A binder for this site on the DUF6894 domain-containing protein from Methylobacterium has to cover hydrophobic side chains while accommodating the charged and polar groups around them. A helical face mixes leucine, alanine and isoleucine with glutamates and an arginine, a strand adds phenylalanine and valine, and a long loop presents aspartates, serines and another arginine. Burying such polar groups strips away their water, a cost that new partners must repay.

Target sequence: MIRKGADVPRYFFNVFDGRSSPDDVGSVLGGPDDARREGIRLAGAIIDEHAPVIALGSSWHLEVRDEGGALVTRLDLIVDAPAKAA

Starting minibinder, 91 residues: SDEDFEISGKGPREVVGDYLVKLLHAGRHLVVFSLVDLKTGETRYAKAGKPPKSKEEAEEVHRRLVEHIKSMPPPADFDDAVRRVREFLKQ

Backbone model:
């Protein structure tokens, strides 16, 4: 940490919905708060995409990691099927 | 201006063969496409390597991607379709 990180931080947005969709390119963002916000916005777009075809009991998650592989955030979506009671 | 462009959930989409190709999310730093296998409903995601400078540029990438897929023989399967999209987006 003696030299400042003049190279801008890079973050990776990986989607897991039964199969992985790895991000092997990354995105330059201002820091972990920016990366978390962008991950949330991406997750929102994915949720909206699934609305017409949603399956009860579906789940997926999104990981945001930094260049060192450290987890910045993980977002899980779970669509529970309610139990039908008599 | 003081507002960056954003496409989220309302970007262009086009059916090519058995697949729906969507510009799912675009902003100054992150551009993600989705591919949907219309026979199964399975979705995969692919990130563009170069961030666009504008909404129009992001939409142009989508048009070029669709034309690229149309110009090739049908993919062998969904994994092949996804691979083609990812290679195109890496430039």
């Amino acid at each position: 940490m003696i030299r400042k990180g003049a190279d801008v931080p890079r973050y990776f947005f990986n989607v897991f919905d039964g199969r992985s969709s790895p991000d092997d390119v990354g995105s330059v963002l201002g820091g972990p708060d920016d990366a978390r916000r962008e991950g949330i916005r991406l997750a929102g777009a994915i949720i909206d995409e699934h609305a017409p075809v949603i399956a009860l009991g579906s789940s997926w998650h999104l990981e945001v990691r930094d260049e060192g592989g450290a987890l910045v955030t993980r977002l899980d979506l779970i669509v529970d099927a309610p139990a039908k009671a008599a | 201006s003081d507002e960056d462009f954003e496409i989220s959930g309302k970007g262009p989409r086009e059916v090519v063969g058995d697949y729906l190709v969507k510009l799912l999310h675009a902003g100054r730093h992150l551009v993600v496409f989705s591919l949907v296998d219309l026979k199964t409903g399975e979705t995969r995601y692919a990130k563009a390597g170069k961030p666009p400078k504008s909404k129009e540029e992001a939409e142009e990438v989508h048009r070029r991607l669709v034309e690229h897929i149309k110009s090739m023989p049908p993919p062998a399967d969904f994994d092949d379709a996804v691979r083609r999209v990812r290679e195109f987006l890496k430039q």

Every structure and binding outcome here is a prediction from a modelled interface, not a measurement. Each mutant is made from and compared with the current lead, initially the starting design. Target residues are marked as such, and all others belong to the binder.

## Mutant 1

Changing leucine 30 to glutamine should make binding much tighter. Leu30, on the third strand, rests against target Phe13, Glu38 and Leu42. Gln30 keeps only the glutamate contact but adds a hydrogen bond to it, suggesting that a polar partner for this carboxylate outweighs the lost hydrophobic packing. Elsewhere, Lys47 trades a hydrogen bond to the backbone of target Gly26 for a salt bridge with target Asp23, and Arg86 bonds to the backbone of target Pro22. This mutant becomes the current lead.

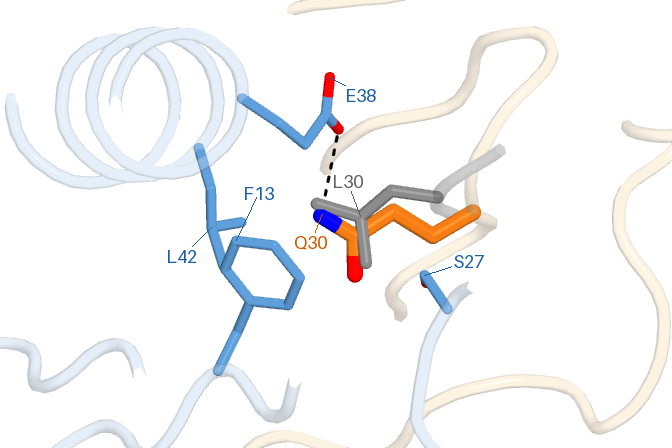
Leucine 30 to glutamine near target Phe13, Glu38 and Leu42, with the old side chain gray, the new one orange and target residues blue. In every panel, a dashed line is a polar contact in that particular model; the text counts only contacts that most of the models share.

## Mutant 2

In this model, glycine 9 to serine with lysine 47 to glutamate appears to leave the binder far worse at binding. No reliable bound arrangement emerges. In the lead, Lys47 on the fourth strand pairs with target Asp23 and hydrogen-bonds to target Ser27, whereas loop residue Gly9 only grazes target Asp48. Repulsion between Glu47 and target Asp23 is a plausible cause, although the serine may contribute.

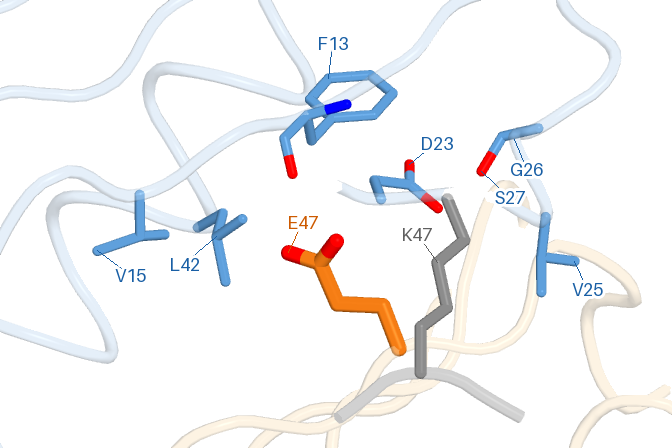
Lysine 47 to glutamate, with target Asp23, Val25, Gly26 and Ser27.

## Mutant 3

With aspartate 4 to tyrosine and arginine 44 to glutamate in place, predicted binding stays about level. On the fourth strand, Arg44 lies near the like-charged target Arg19 and bonds to the backbone of target Ser20. Glu44 instead forms a salt bridge with that arginine. Position 4 makes no lasting contact in either form, and Tyr45 loses its hydrogen bond to target His50. Gains and losses may cancel, and the lead is unchanged.

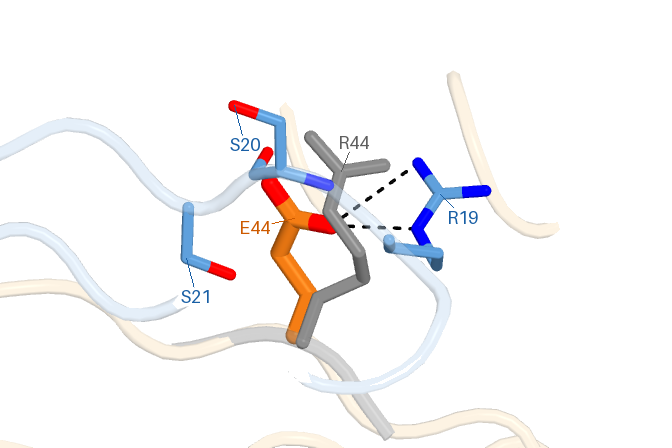
Arginine 44 to glutamate beside target Arg19, Ser20 and Ser21.

## Mutant 4

For histidine 25 to glutamate with lysine 47 to histidine, the computed verdict is detrimental. His25, on the second strand, hydrogen-bonds to target Glu38. Glu25 gains a salt bridge with target Arg41 but puts a negative charge beside target Glu38, which also loses its bond to Gln30. His47 still touches the target loop, without the lysine's salt bridge or hydrogen bond. Either mutation could account for the decline.

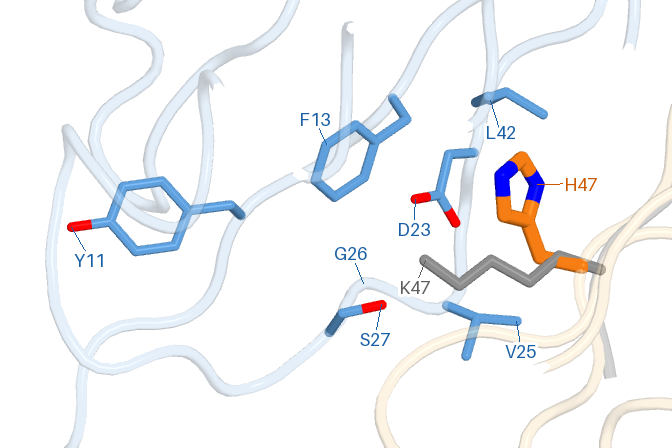
Lysine 47 to histidine near target Asp23, Val25 and Ser27.

## Mutant 5

Changing leucine 24 to tyrosine is expected to make binding much weaker. Leu24, on the second strand, sits against target Ala45 and Glu49. The mutant cannot be placed on the target with confidence, so its contacts are unknown, but the larger, rigid ring may not fit against the helix.

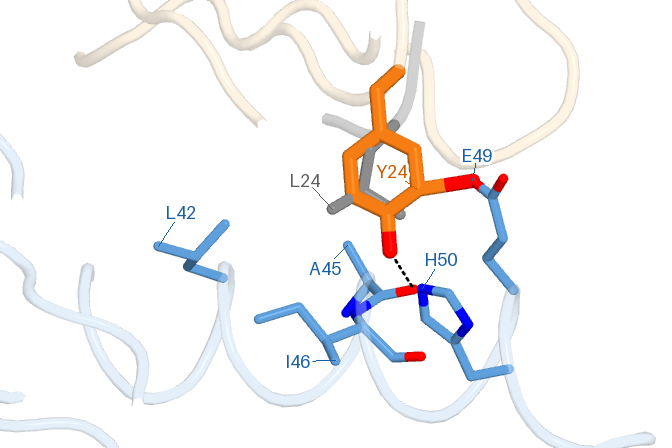
Leucine 24 to tyrosine, with target Ala45, Ile46 and Glu49.

## Mutant 6

In this model, glycine 11 to serine with histidine 25 to tyrosine appears to improve binding. Tyr25 preserves the histidine's hydrogen bond to target Glu38 and its contacts with target Arg41 and Leu42, while adding packing against target Glu38 and Ala45. Loop position 11 has no persistent contact before or after. Broader coverage of the helix is the likelier explanation, though the two mutations are not separated. Both pass into the current lead.

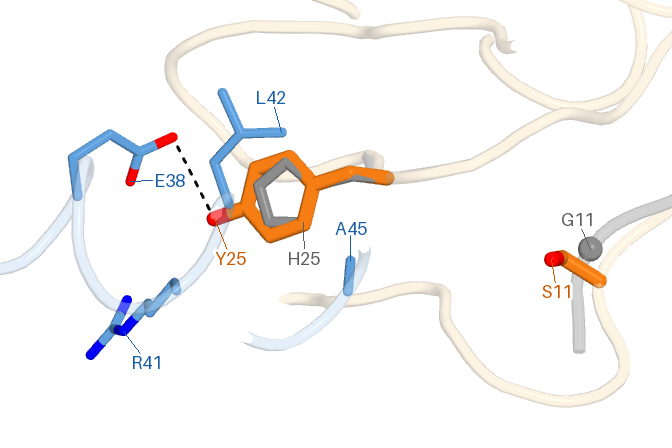
Histidine 25 to tyrosine and glycine 11 to serine, with target Glu38, Arg41, Leu42 and Ala45.

## Mutant 7

With valine 36 to arginine in place, modelled binding is essentially unchanged. Val36, on the third strand, only brushes target Glu49, and the arginine adds similarly faint contact with target His50 and Val53. The position seems too peripheral to matter much, and a new salt bridge between Arg86 and target Asp24 brings no evident benefit. The lead keeps valine.

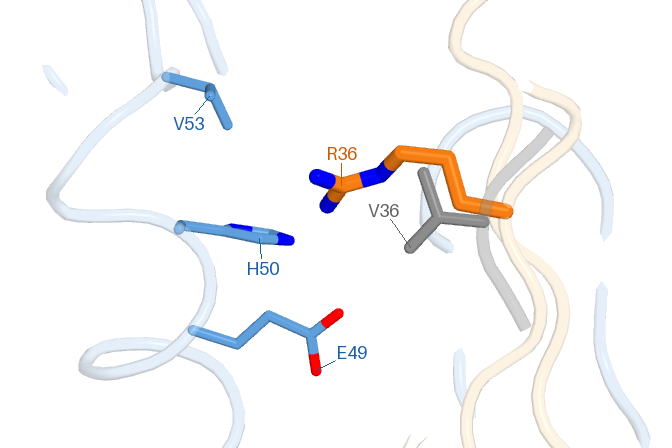
Valine 36 to arginine near target Glu49, His50 and Val53.

## Mutant 8

Threonine 43 to tyrosine is predicted to be detrimental. Thr43, on the fourth strand, lies just within reach of target Asp17 and Glu49. The tyrosine settles against target His50, while Arg86 loses its bond to the backbone of target Pro22. These small changes do not clearly explain the result.

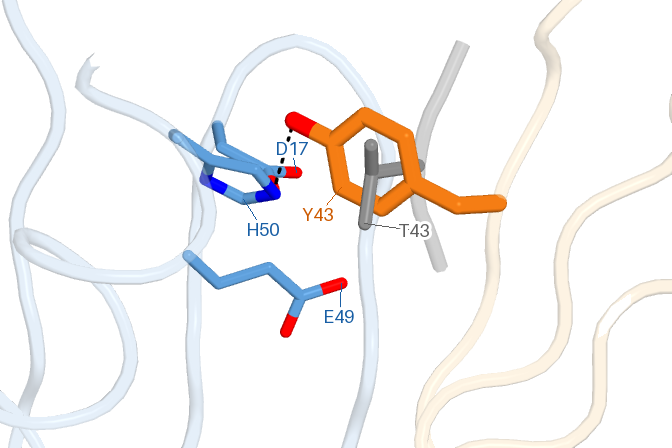
Threonine 43 to tyrosine beside target Asp17, Glu49 and His50.

## Mutant 9

Changing glycine 9 to asparagine should make little difference to predicted binding. The glycine's marginal contact with target Asp48 disappears, and the asparagine finds no regular partner, consistent with a loop position outside the main interface. The mutation is not carried forward.

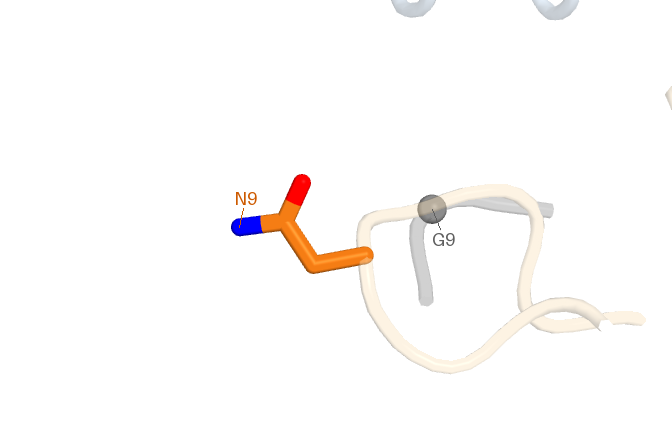
Glycine 9 to asparagine, with the old binder laid onto the new pose and no target residue close enough to draw.

## Mutant 10

In this model, lysine 47 to isoleucine appears to leave the binder far worse at binding. Ile47 still touches target Asp23 but gives up the salt bridge, the hydrogen bond to target Ser27 and the packing along target Val25 and Gly26. The bond from Gln30 to target Glu38 also disappears. This single mutation suggests that the target loop needs lysine's reach and charged tip, which a branched hydrocarbon cannot supply.

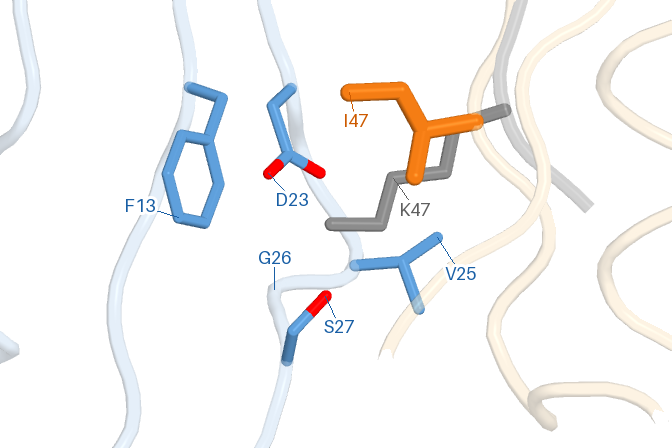
Lysine 47 to isoleucine near target Asp23, Val25, Gly26 and Ser27.

## Mutant 11

With serine 34 to threonine and lysine 47 to isoleucine in place, predicted binding falls sharply. On the third strand, Thr34 lacks the serine's hydrogen bond to target Glu49. Ile47 contacts target Phe13 and Asp23 without the lysine's polar bonds, and Gln30 disengages from target Glu38. Since the isoleucine alone produces a large decline, the threonine's share is uncertain.

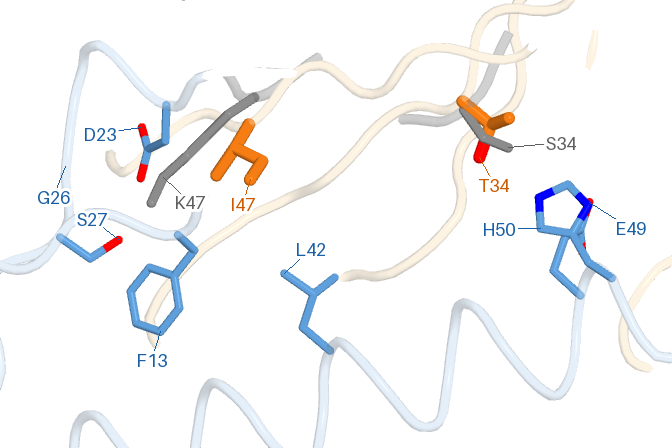
Lysine 47 to isoleucine and serine 34 to threonine, with target Phe13, Asp23, Ser27 and Glu49.

## Mutant 12

For serine 34 to histidine with tyrosine 45 to histidine, the modelled verdict is detrimental. His34 retains the hydrogen bond to target Glu49 and adds packing there. Tyr45, on the fourth strand, lies against target Val15, Asp17, Ser21 and Ile46 and hydrogen-bonds to target Asp17 and His50. His45 keeps only the packing and backbone hydrogen bond with target Ser21. The smaller ring probably leaves this patch underfilled, although an effect of His34 cannot be excluded.

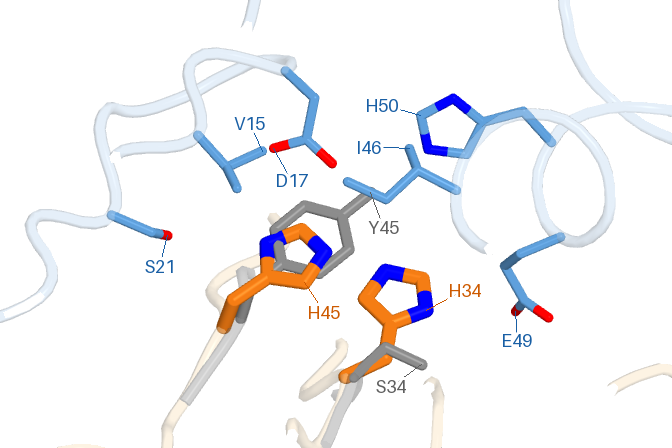
Tyrosine 45 to histidine and serine 34 to histidine, with target Val15, Ser21, Ile46 and Glu49.

## Mutant 13

Changing tyrosine 45 to methionine is expected to weaken binding. Methionine maintains the hydrophobic contacts with target Val15 and Ile46, but the hydrogen bonds to target Asp17 and His50 and the backbone bond to target Ser21 are gone. Hydrophobic bulk alone appears not to replace a ring bearing a hydroxyl.

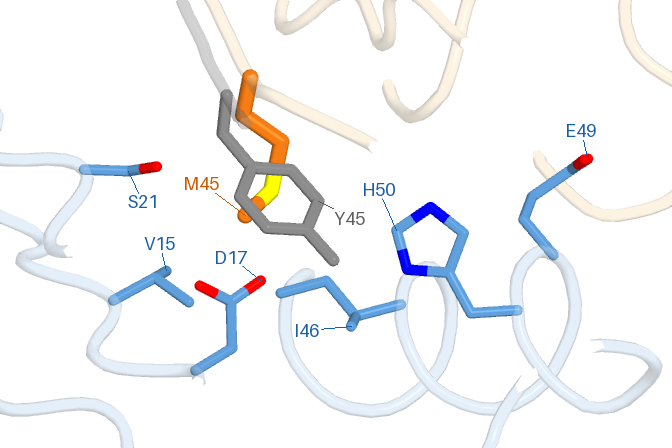
Tyrosine 45 to methionine among target Val15, Asp17, Ile46 and His50.

## Mutant 14

In this model, glutamate 6 to tryptophan with glutamine 30 to tyrosine appears to impair binding severely. Loop residue Glu6 skims target Arg41, and Trp6 has no stable contact. Tyr30 presses against target Phe13 and Glu38, bonding to the glutamate's backbone instead of its side chain. Hydrogen bonds from His29 to target Ser27 and from Ser34 to target Glu49 are lost, though others form. The bulky ring may shift the interface, but its effect is not isolated.

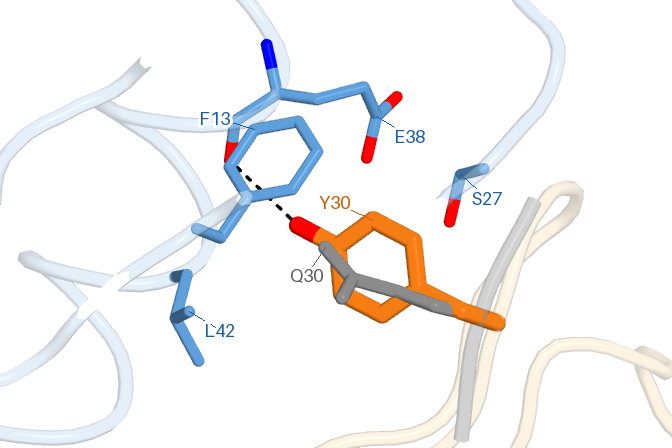
Glutamine 30 to tyrosine near target Phe13, Ser27, Glu38 and Leu42.

## Mutant 15

With glutamine 30 to tyrosine and arginine 44 to tryptophan in place, computed binding falls steeply. Trp44 removes the like charge near target Arg19 and rests on that residue and target Ser21. Tyr30 again bonds to the backbone of target Glu38, and Tyr25 again loses its packing there. Two large declines sharing Tyr30 implicate it, although it is never tested alone.

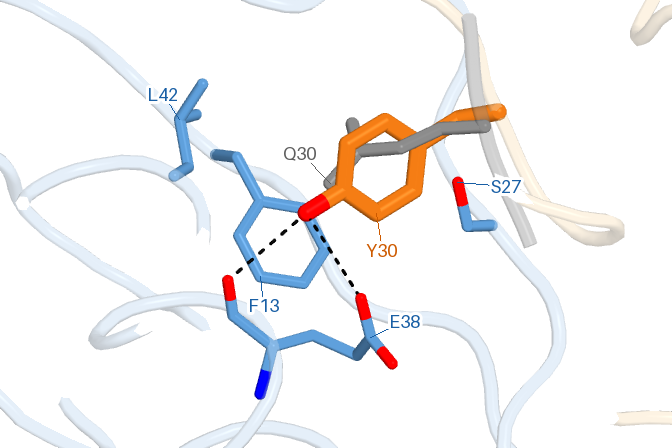
Glutamine 30 to tyrosine, with target Phe13, Ser27, Glu38 and Leu42.

## Mutant 16

For aspartate 4 to tyrosine with arginine 44 to glutamate, now on a lead containing Ser11 and Tyr25, the predicted verdict is beneficial. Glu44 replaces the like-charge encounter with a salt bridge to target Arg19, against which Glu42 and Phe78 also pack. Unlike in mutant 3, Tyr4 reaches target Arg41, where Asp4 has no steady contact. Arg13 pairs with target Glu49 as Ser34 lets go of it. Because Tyr25 also touches target Arg41, it may help create the surface that Tyr4 uses, which could explain why the same pair was neutral earlier. Both mutations enter the current lead.

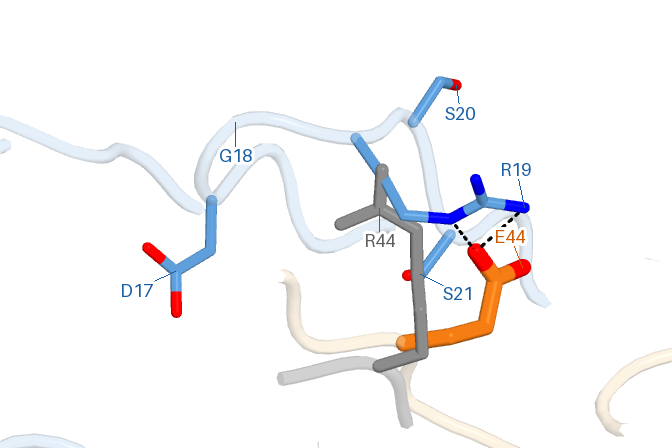
Arginine 44 to glutamate near target Asp17, Arg19 and Ser21.

## Mutant 17

Changing glutamate 44 to lysine should make modelled binding weaker. Lys44 bonds to the backbone of target Ser20 but exchanges the salt bridge with target Arg19 for a like-charge contact. Glu42 and Phe78 also stop packing against that arginine. This single reversal supports a preference for negative charge here in the current lead.

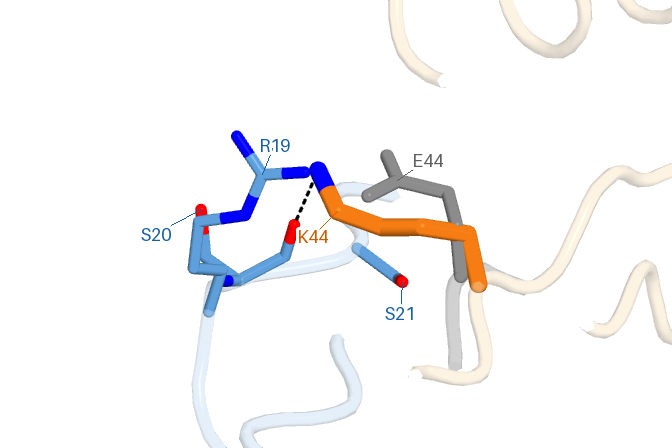
Glutamate 44 to lysine beside target Arg19, Ser20 and Ser21.

## Mutant 18

In this model, glutamate 3 to arginine with tyrosine 25 to serine appears to leave the binder far worse at binding. No dependable complex is obtained. Serine is presumably too small to reproduce the tyrosine's coverage of target Glu38, Arg41, Leu42 and Ala45. Arg3 might also repel target Arg41, which loop residue Glu3 lightly touches. Neither mutation is kept.

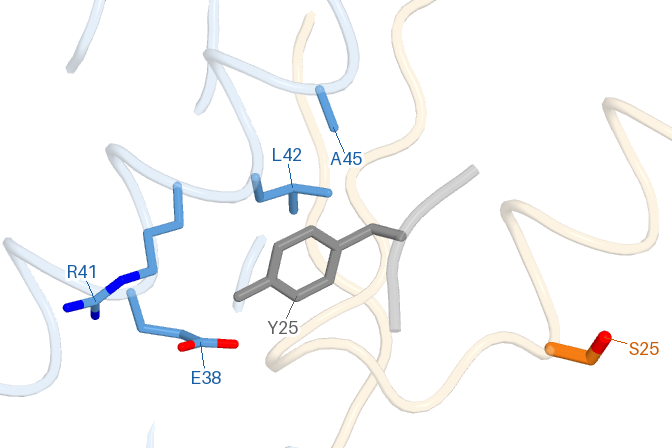
Tyrosine 25 to serine, with the mutant laid onto the earlier design's pose beside target Glu38, Arg41, Leu42 and Ala45.

## What the predictions favor

The best design overall is mutant 16, which carries Tyr4, Ser11, Tyr25, Gln30 and Glu44. Its interface is modelled with confidence, and it is predicted to bind far better than the starting design.

Final sequence: SDEYFEISGKSPREVVGDYLVKLLYAGRHQVVFSLVDLKTGETEYAKAGKPPKSKEEAEEVHRRLVEHIKSMPPPADFDDAVRRVREFLKQ

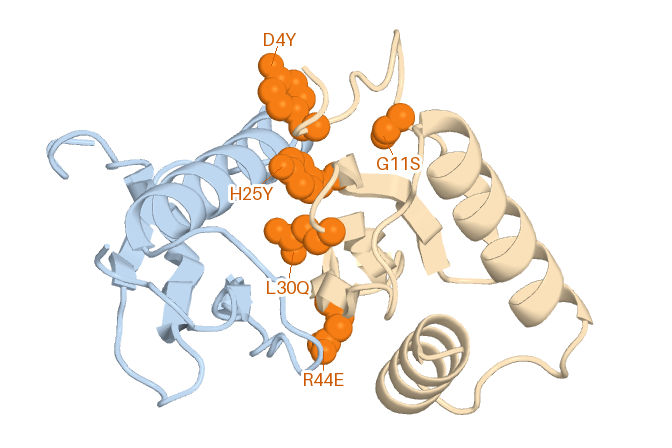
The final complex, with the target pale blue, the binder pale orange and side chains that differ from the start as orange spheres.

Against the target's helical face, the predictions favor close packing combined with neutral hydrogen-bond partners for target Glu38, namely glutamine at 30 and probably tyrosine at 25. Compact hydrophobic residues, Leu24 and Val32, cover the nonpolar surface, while Arg13 and Lys22 pair with target Glu49 and Tyr4 rests on target Arg41.

Along the target loop, they favor lysine at 47 for target Asp23 and Ser27, and tyrosine at 45 for both packing and hydrogen bonding. Glutamate at 44 joins Glu42 and Asp79 in an acidic cluster around target Arg19.

The predictions argue against tyrosine at 24 or 43, replacing Lys47 or Tyr45, and lysine at 44. Paired mutations also caution against a bulky ring at 30 and a small or acidic residue at 25, while the single changes at peripheral positions 9 and 36 offer no predicted gain.